Fitting a minibinder to a Ferrovibrio methyltransferase

This site asks a binder to cover exposed aromatic, aliphatic and proline side chains while also accommodating the charges and backbone groups among them. Burying nonpolar surface generally pays, but burying a polar group without a partner has a cost. The target is an S-adenosyl-L-methionine methyltransferase from Ferrovibrio, and the binder has 85 residues. All structures and binding effects here are computed, not measured.

Target sequence: MSRLDSFIARLSAQRELLNWAIDWVKYREGPVLEIGLGNGRTYDHLRAGLGAERIYAFDRAVNANPLSIPPADRLMLGEFGDSLPGFAARHPGGAAMVHSDVGLGDPEANARQVVQMSGWLPPLMATGALLLSDQKLTHPDLMLQPVPVPIPPERYFIYLKA

Starting binder: DREARRVEQSLEFLKMSSKATNAEKTGHKSVKLKEIRKIEPNPAKGKYDVELDAEVDGKIRTITASVGPNDAQQQLDAIVAELKK

The starting design, our initial lead, binds mainly through helix 1. Its R6 forms a salt bridge with target D141, hydrogen bonds to the P140 backbone and lies against M143 and A162. Binder Q9 touches M143 and hydrogen bonds to the K161 backbone, S10 hydrogen bonds to Q145, F13 sits among W20, L130, Q145 and L160, and L14 meets P146. From helix 2, A72 and L76 rest on target Q145 and P146, respectively. Every substitution is in the binder, and each candidate is built from and compared with the current lead.

The opening candidate, T26S, is predicted to be neutral. Neither side chain makes steady target contact from this helix 1 position, so losing a methyl group probably matters little. Binder S17 picks up target P148, but the lead stays.

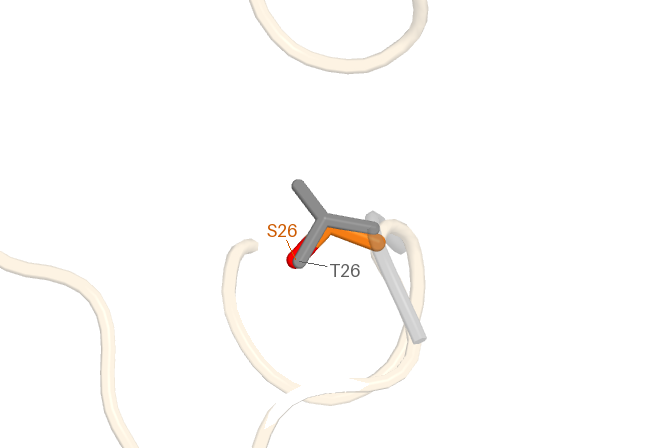
T26S, with no target residue close enough to draw; close-ups show the old side chain in gray, the new one in orange and target residues in blue. In every panel, a dashed line is a polar contact in that particular model; some don't hold up in repeat predictions, and the text doesn't count them.

R6W is predicted to be deleterious. The variant cannot be placed reliably, so its contacts are unknown. A rigid, uncharged indole may be a poor replacement for a flexible arginine that reaches both target D141 and the P140 backbone.

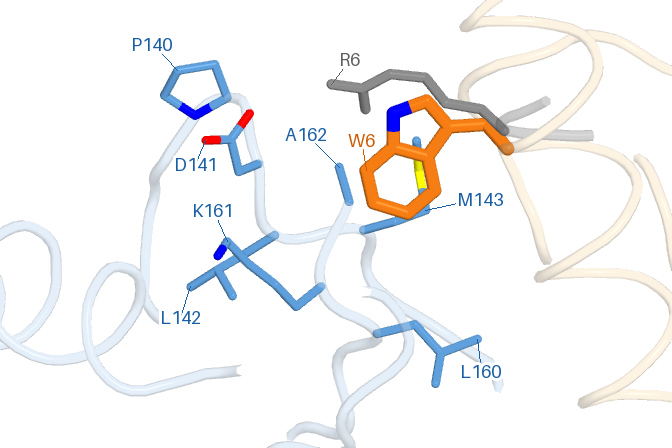
R6W beside target P140, D141, M143 and A162.

For K25E, the prediction is neutral. The charge reversal falls on a helix 1 position with no lasting target contact before or after. Binder F13 adds contacts with P148 and I158, and the M16 backbone hydrogen bonds to W20, but these bring no net gain and the lead is unchanged.

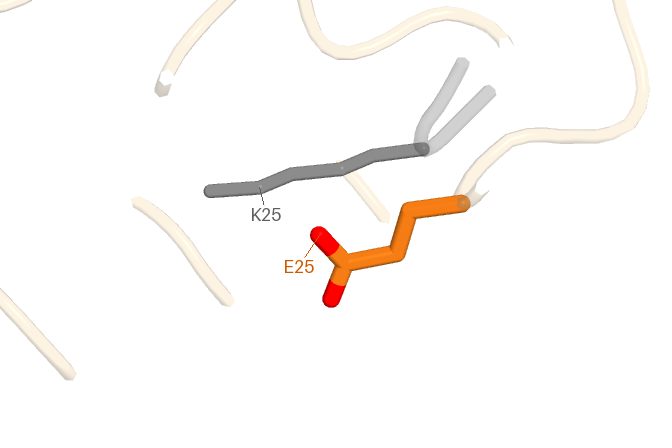
K25E, with no target residue near enough to be drawn.

S17H/L76P is predicted to be strongly deleterious, with no dependable binding pose. Binder S17 only grazes target W20 and P148, whereas L76 covers P146. Proline could disrupt helix 2 and histidine could crowd the interface, and the pair does not separate these explanations.

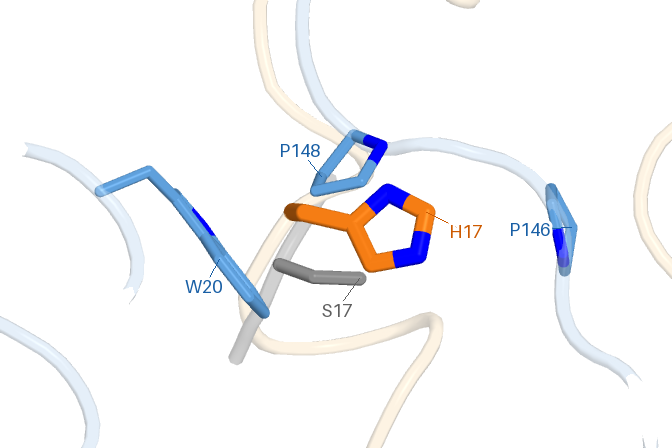
S17H near target W20, P146 and P148.

L14M/S18L is predicted to be beneficial and becomes the current lead. Position 14 gives up its contact with target P146, and position 18 has no steady contact as either serine or leucine. The gains lie elsewhere on helix 1: M16 touches W24 and hydrogen bonds through its backbone to W20, and S17 meets P148. Leucine favors a helix more than serine does, which might help, but the contacts do not settle the cause.

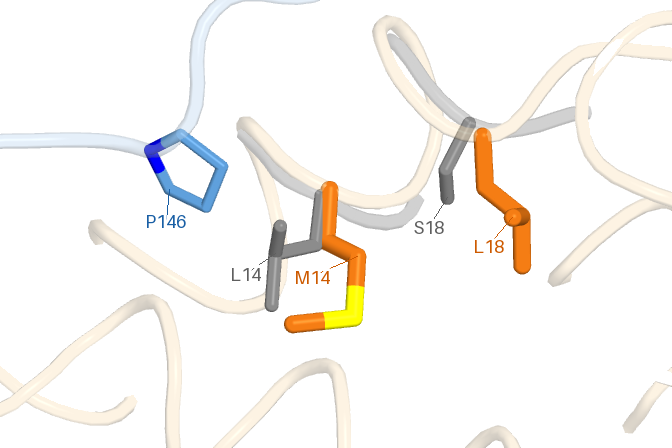
L14M/S18L with target P146.

The prediction for F13I/Q73V is strongly deleterious. In the lead, binder F13 fills the patch around target W20 and L130, while Q73 on helix 2 lies against P146. The variant's pose is uncertain. Both replacements are shorter and beta-branched, so either could lose reach or strain its helix.

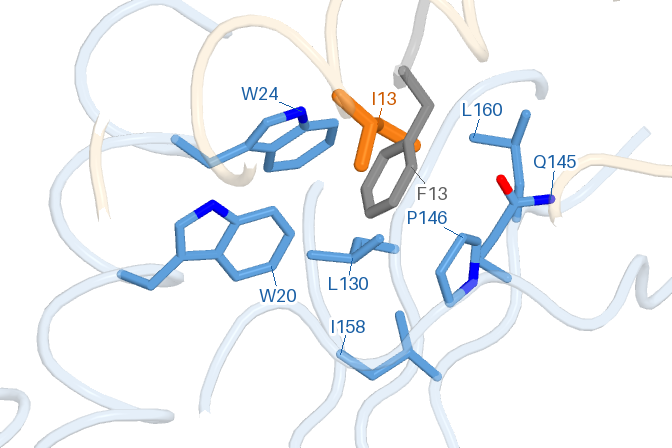
F13I among target W20, W24, L130, Q145 and L160.

Q9E/F13M is also predicted to be strongly deleterious, and its placement is unreliable. Glutamate lacks the amide NH2 that probably lets Q9 bond to the target K161 backbone, and methionine lacks the flat face that F13 offers near W20. Either could be responsible.

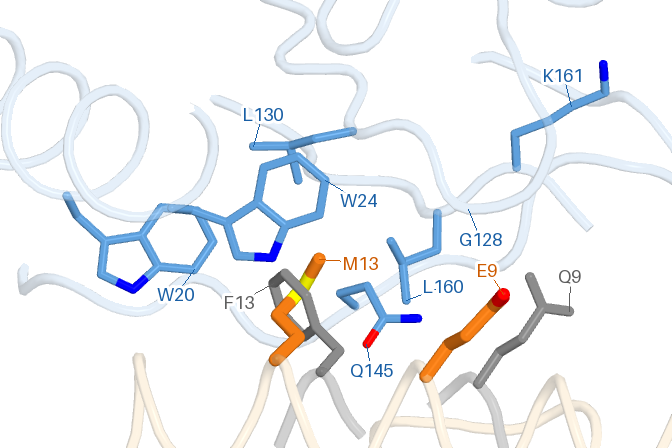
Q9E/F13M with target W20, L130, Q145, L160 and K161.

With F13N/S17V, the predicted effect is strongly deleterious. No trustworthy pose emerges. Asparagine puts a small polar amide where a ring covered mostly nonpolar surface, a plausible cost, though valine in place of the serine touching target P148 may contribute.

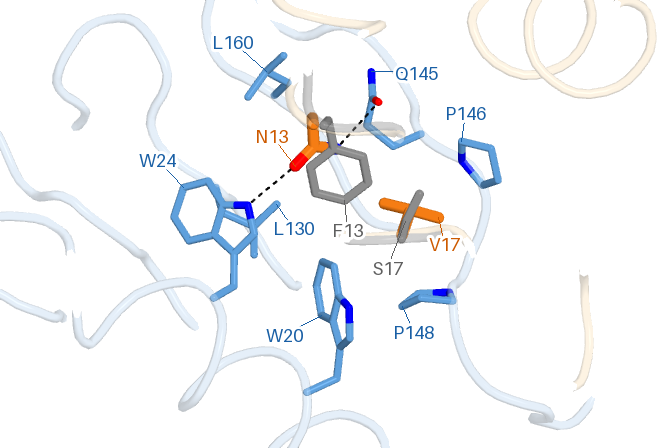
F13N/S17V near target W20, L130, Q145, P148 and L160.

Q9Y/A72E is predicted to be strongly deleterious and leaves the binding mode unresolved. Tyrosine may be too bulky for Q9's place between target M143 and the K161 backbone. Glutamate also adds size and charge where the small A72 meets Q145.

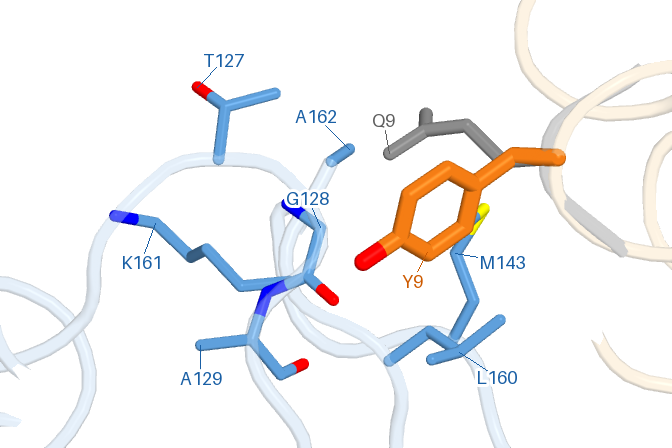
Q9Y laid onto the earlier design's pose, near target M143, L160 and K161.

F13L/K19L comes out strongly deleterious in the prediction. L13 keeps the phenylalanine's partners and adds target W24, while position 19 goes from brushing W20 to no steady contact. Binder M16 gains W20 and D23, and L18 gains P146. However, R6 loses its D141 salt bridge, and both R6 and Q9 leave M143. This suggests that the helix reseats at the expense of its N-terminal end, though either substitution could cause that.

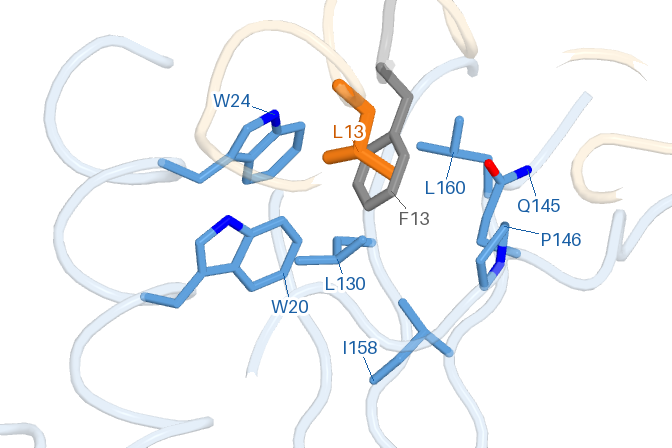
F13L among target W20, W24, L130, Q145 and L160.

M16E is predicted to be beneficial. Methionine at this helix 1 position touches target W24 and bonds to W20 through its backbone. Glutamate lies against both tryptophans and hydrogen bonds to W20. Its methylenes can plausibly cover ring surface while its carboxylate accepts a bond from the indole NH. Although the F13 contact with L160 and the S17 contact with P148 drop out, this candidate is the new lead.

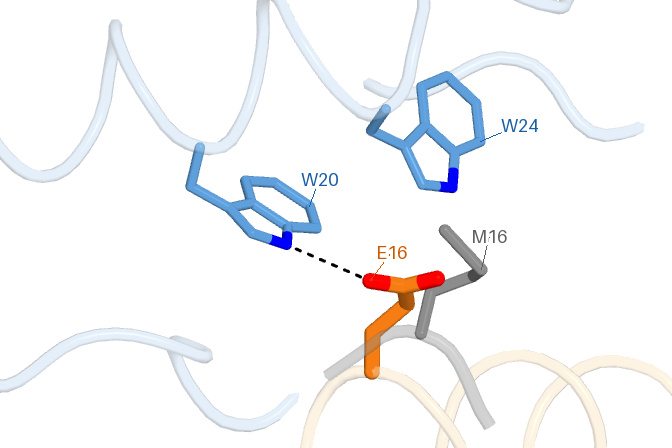
M16E beside target W20 and W24.

Q9F/A72I is predicted to be strongly deleterious, and the model cannot settle on a pose. Phenylalanine removes the polar group that reaches the target K161 backbone, and isoleucine adds bulk against Q145. As with Q9Y/A72E, both positions grow, so crowding at either is possible.

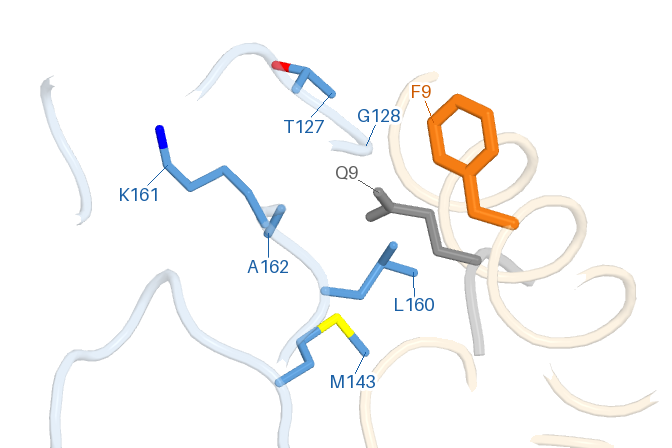
Q9F near target M143, L160, K161 and A162.

F13A/Q73K likewise has a strongly deleterious predicted effect, with no credible placement. Alanine would leave most of the space by target W20, L130 and Q145 unfilled, and lysine brings a charge to the position facing P146. Their shares of the loss are unknown.

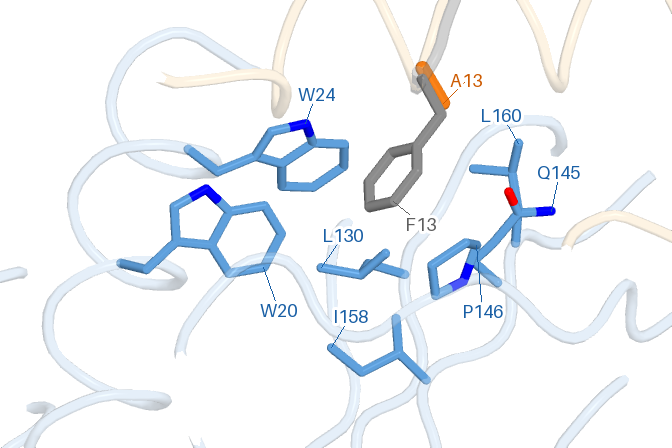
F13A laid onto the earlier design's pose, among target W20, L130, Q145 and L160.

R6Y is predicted to be deleterious. Tyrosine preserves the hydrogen bond to the target P140 backbone and the contacts with M143 and A162, but cannot form the D141 salt bridge. Further along, F13 regains L160 while E16 loses its hydrogen bond to W20. The lost charge may matter, or the ring may shift the helix.

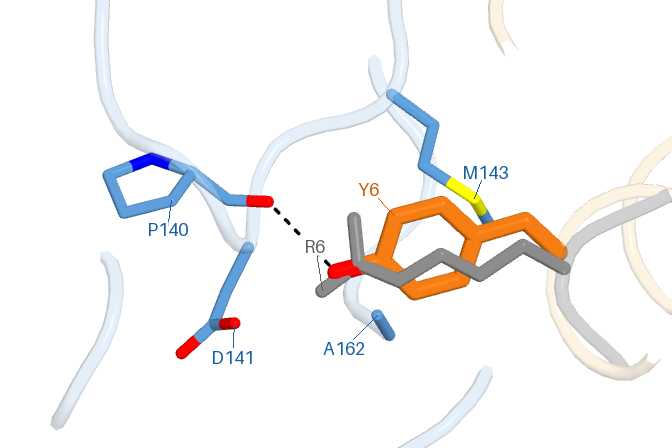
R6Y with target P140, D141, M143 and A162.

Q9E on its own is predicted to be strongly deleterious. Glutamine touches target M143 and bonds to the K161 backbone, whereas glutamate only skims these residues and T127, L160 and A162. Since the two are nearly the same size, the likely problem is a negative charge beside nonpolar groups and backbone carbonyls. This substitution could therefore explain the earlier Q9E/F13M result without any help from F13M.

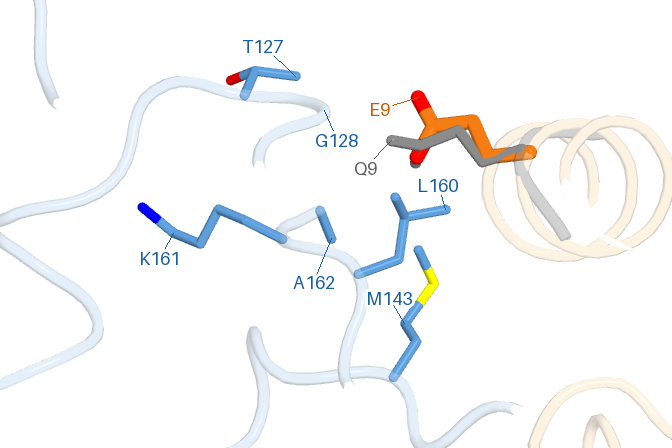
Q9E near target T127, M143, L160, K161 and A162.

Q73L, too, is predicted to be strongly deleterious. Glutamine meets target P146, but leucine turns up against M143, L160 and A162, implying a different pose. Binder R6 loses A162, and Q9 and E16 lose their hydrogen bonds to K161 and W20. The new hydrophobic contacts seem to compete with the arrangement that serves helix 1.

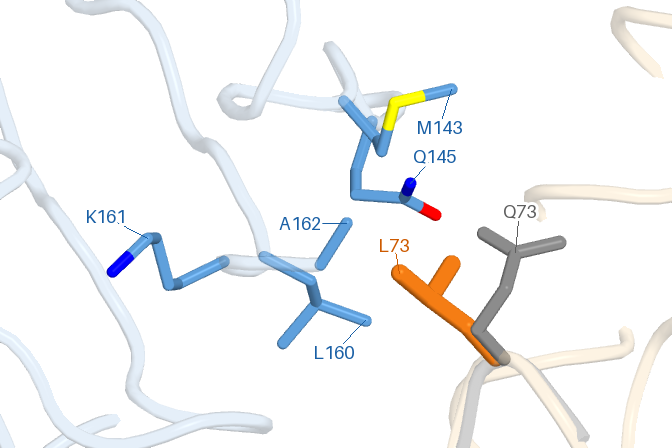
Q73L with the old binder laid onto the new pose, near target M143, L160 and A162.

Q9L/N22I is predicted to be beneficial and takes over as the current lead. L9 keeps the contact with target M143 but gives up the K161 backbone bond, and position 22 makes no steady contact either way. Binder E16 trades its W20 hydrogen bond for a salt bridge with R28, S17 meets W20, F13 exchanges L130 for L160, and R6 loses its D141 salt bridge. An uncharged aliphatic side chain plausibly suits M143, but N22I may share the credit.

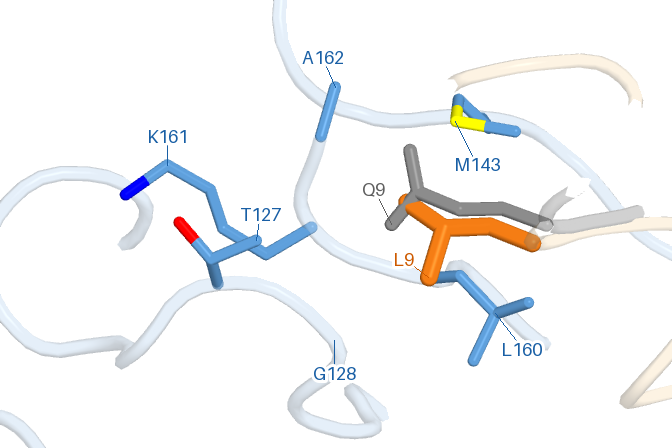
Q9L near target M143, L160, K161 and A162.

R6N is predicted to be neutral, so the lead keeps arginine. Asparagine still touches target M143 but loses A162 and the P140 backbone bond. This lead already lacks the D141 salt bridge, which may explain the tolerance. Alternatively, a small polar residue may simply fit better than the rings tried earlier.

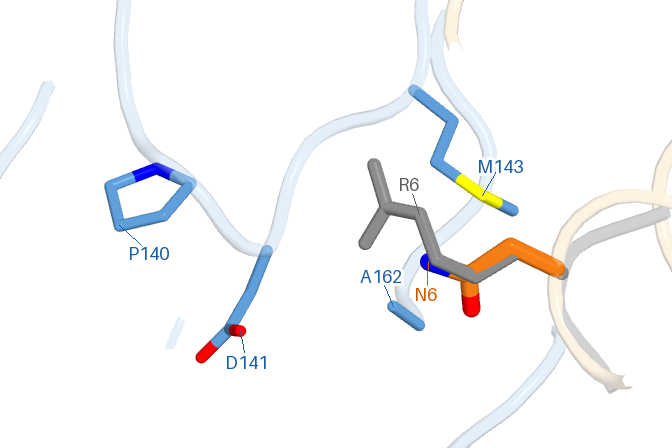
R6N beside target P140, D141, M143 and A162.

The best design carries Q9L/L14M/M16E/S18L/N22I. It is predicted to be far better than the start, with a confidently modelled interface in which L18 now rests on target P146 and P148.

Final binder: DREARRVELSLEFMKESLKATIAEKTGHKSVKLKEIRKIEPNPAKGKYDVELDAEVDGKIRTITASVGPNDAQQQLDAIVAELKK

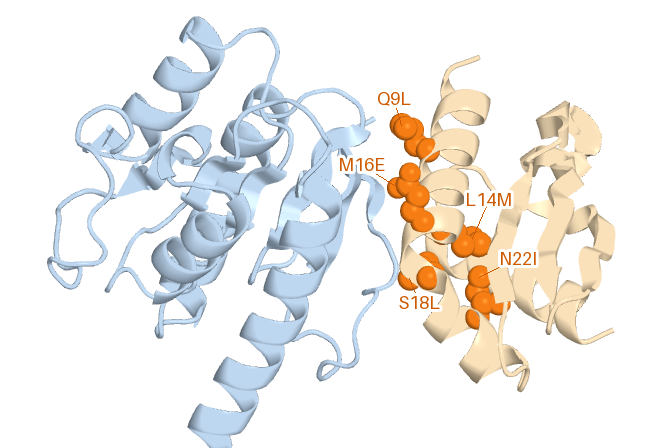
The final complex, with the target in pale blue, the binder in pale orange and side chains that differ from the start as orange spheres.

For this target, the predictions favor a helix that joins nonpolar contacts to a few well-placed polar ones. At binder position 13, they favor phenylalanine against target W20, Q145 and L160: every candidate replacing it fares much worse, although each also carries another substitution. Position 16 favors glutamate, within reach of target W20 and R28. Position 9 suits an uncharged, medium-sized side chain against M143, such as the leucine that arrives with N22I. Avoid glutamate there, and treat aromatics, tested only in pairs, with caution. Position 6 accepts arginine or, in the final background, asparagine, but disfavors tryptophan and tyrosine.

The favored design also keeps binder S10 hydrogen bonded to target Q145, S17 against W20 and L18 over the prolines. On helix 2, the predictions support leaving A72, Q73 and L76 alone, with the clearest evidence against leucine at 73. Positions 25 and 26 make no steady target contact and tolerate the substitutions tried.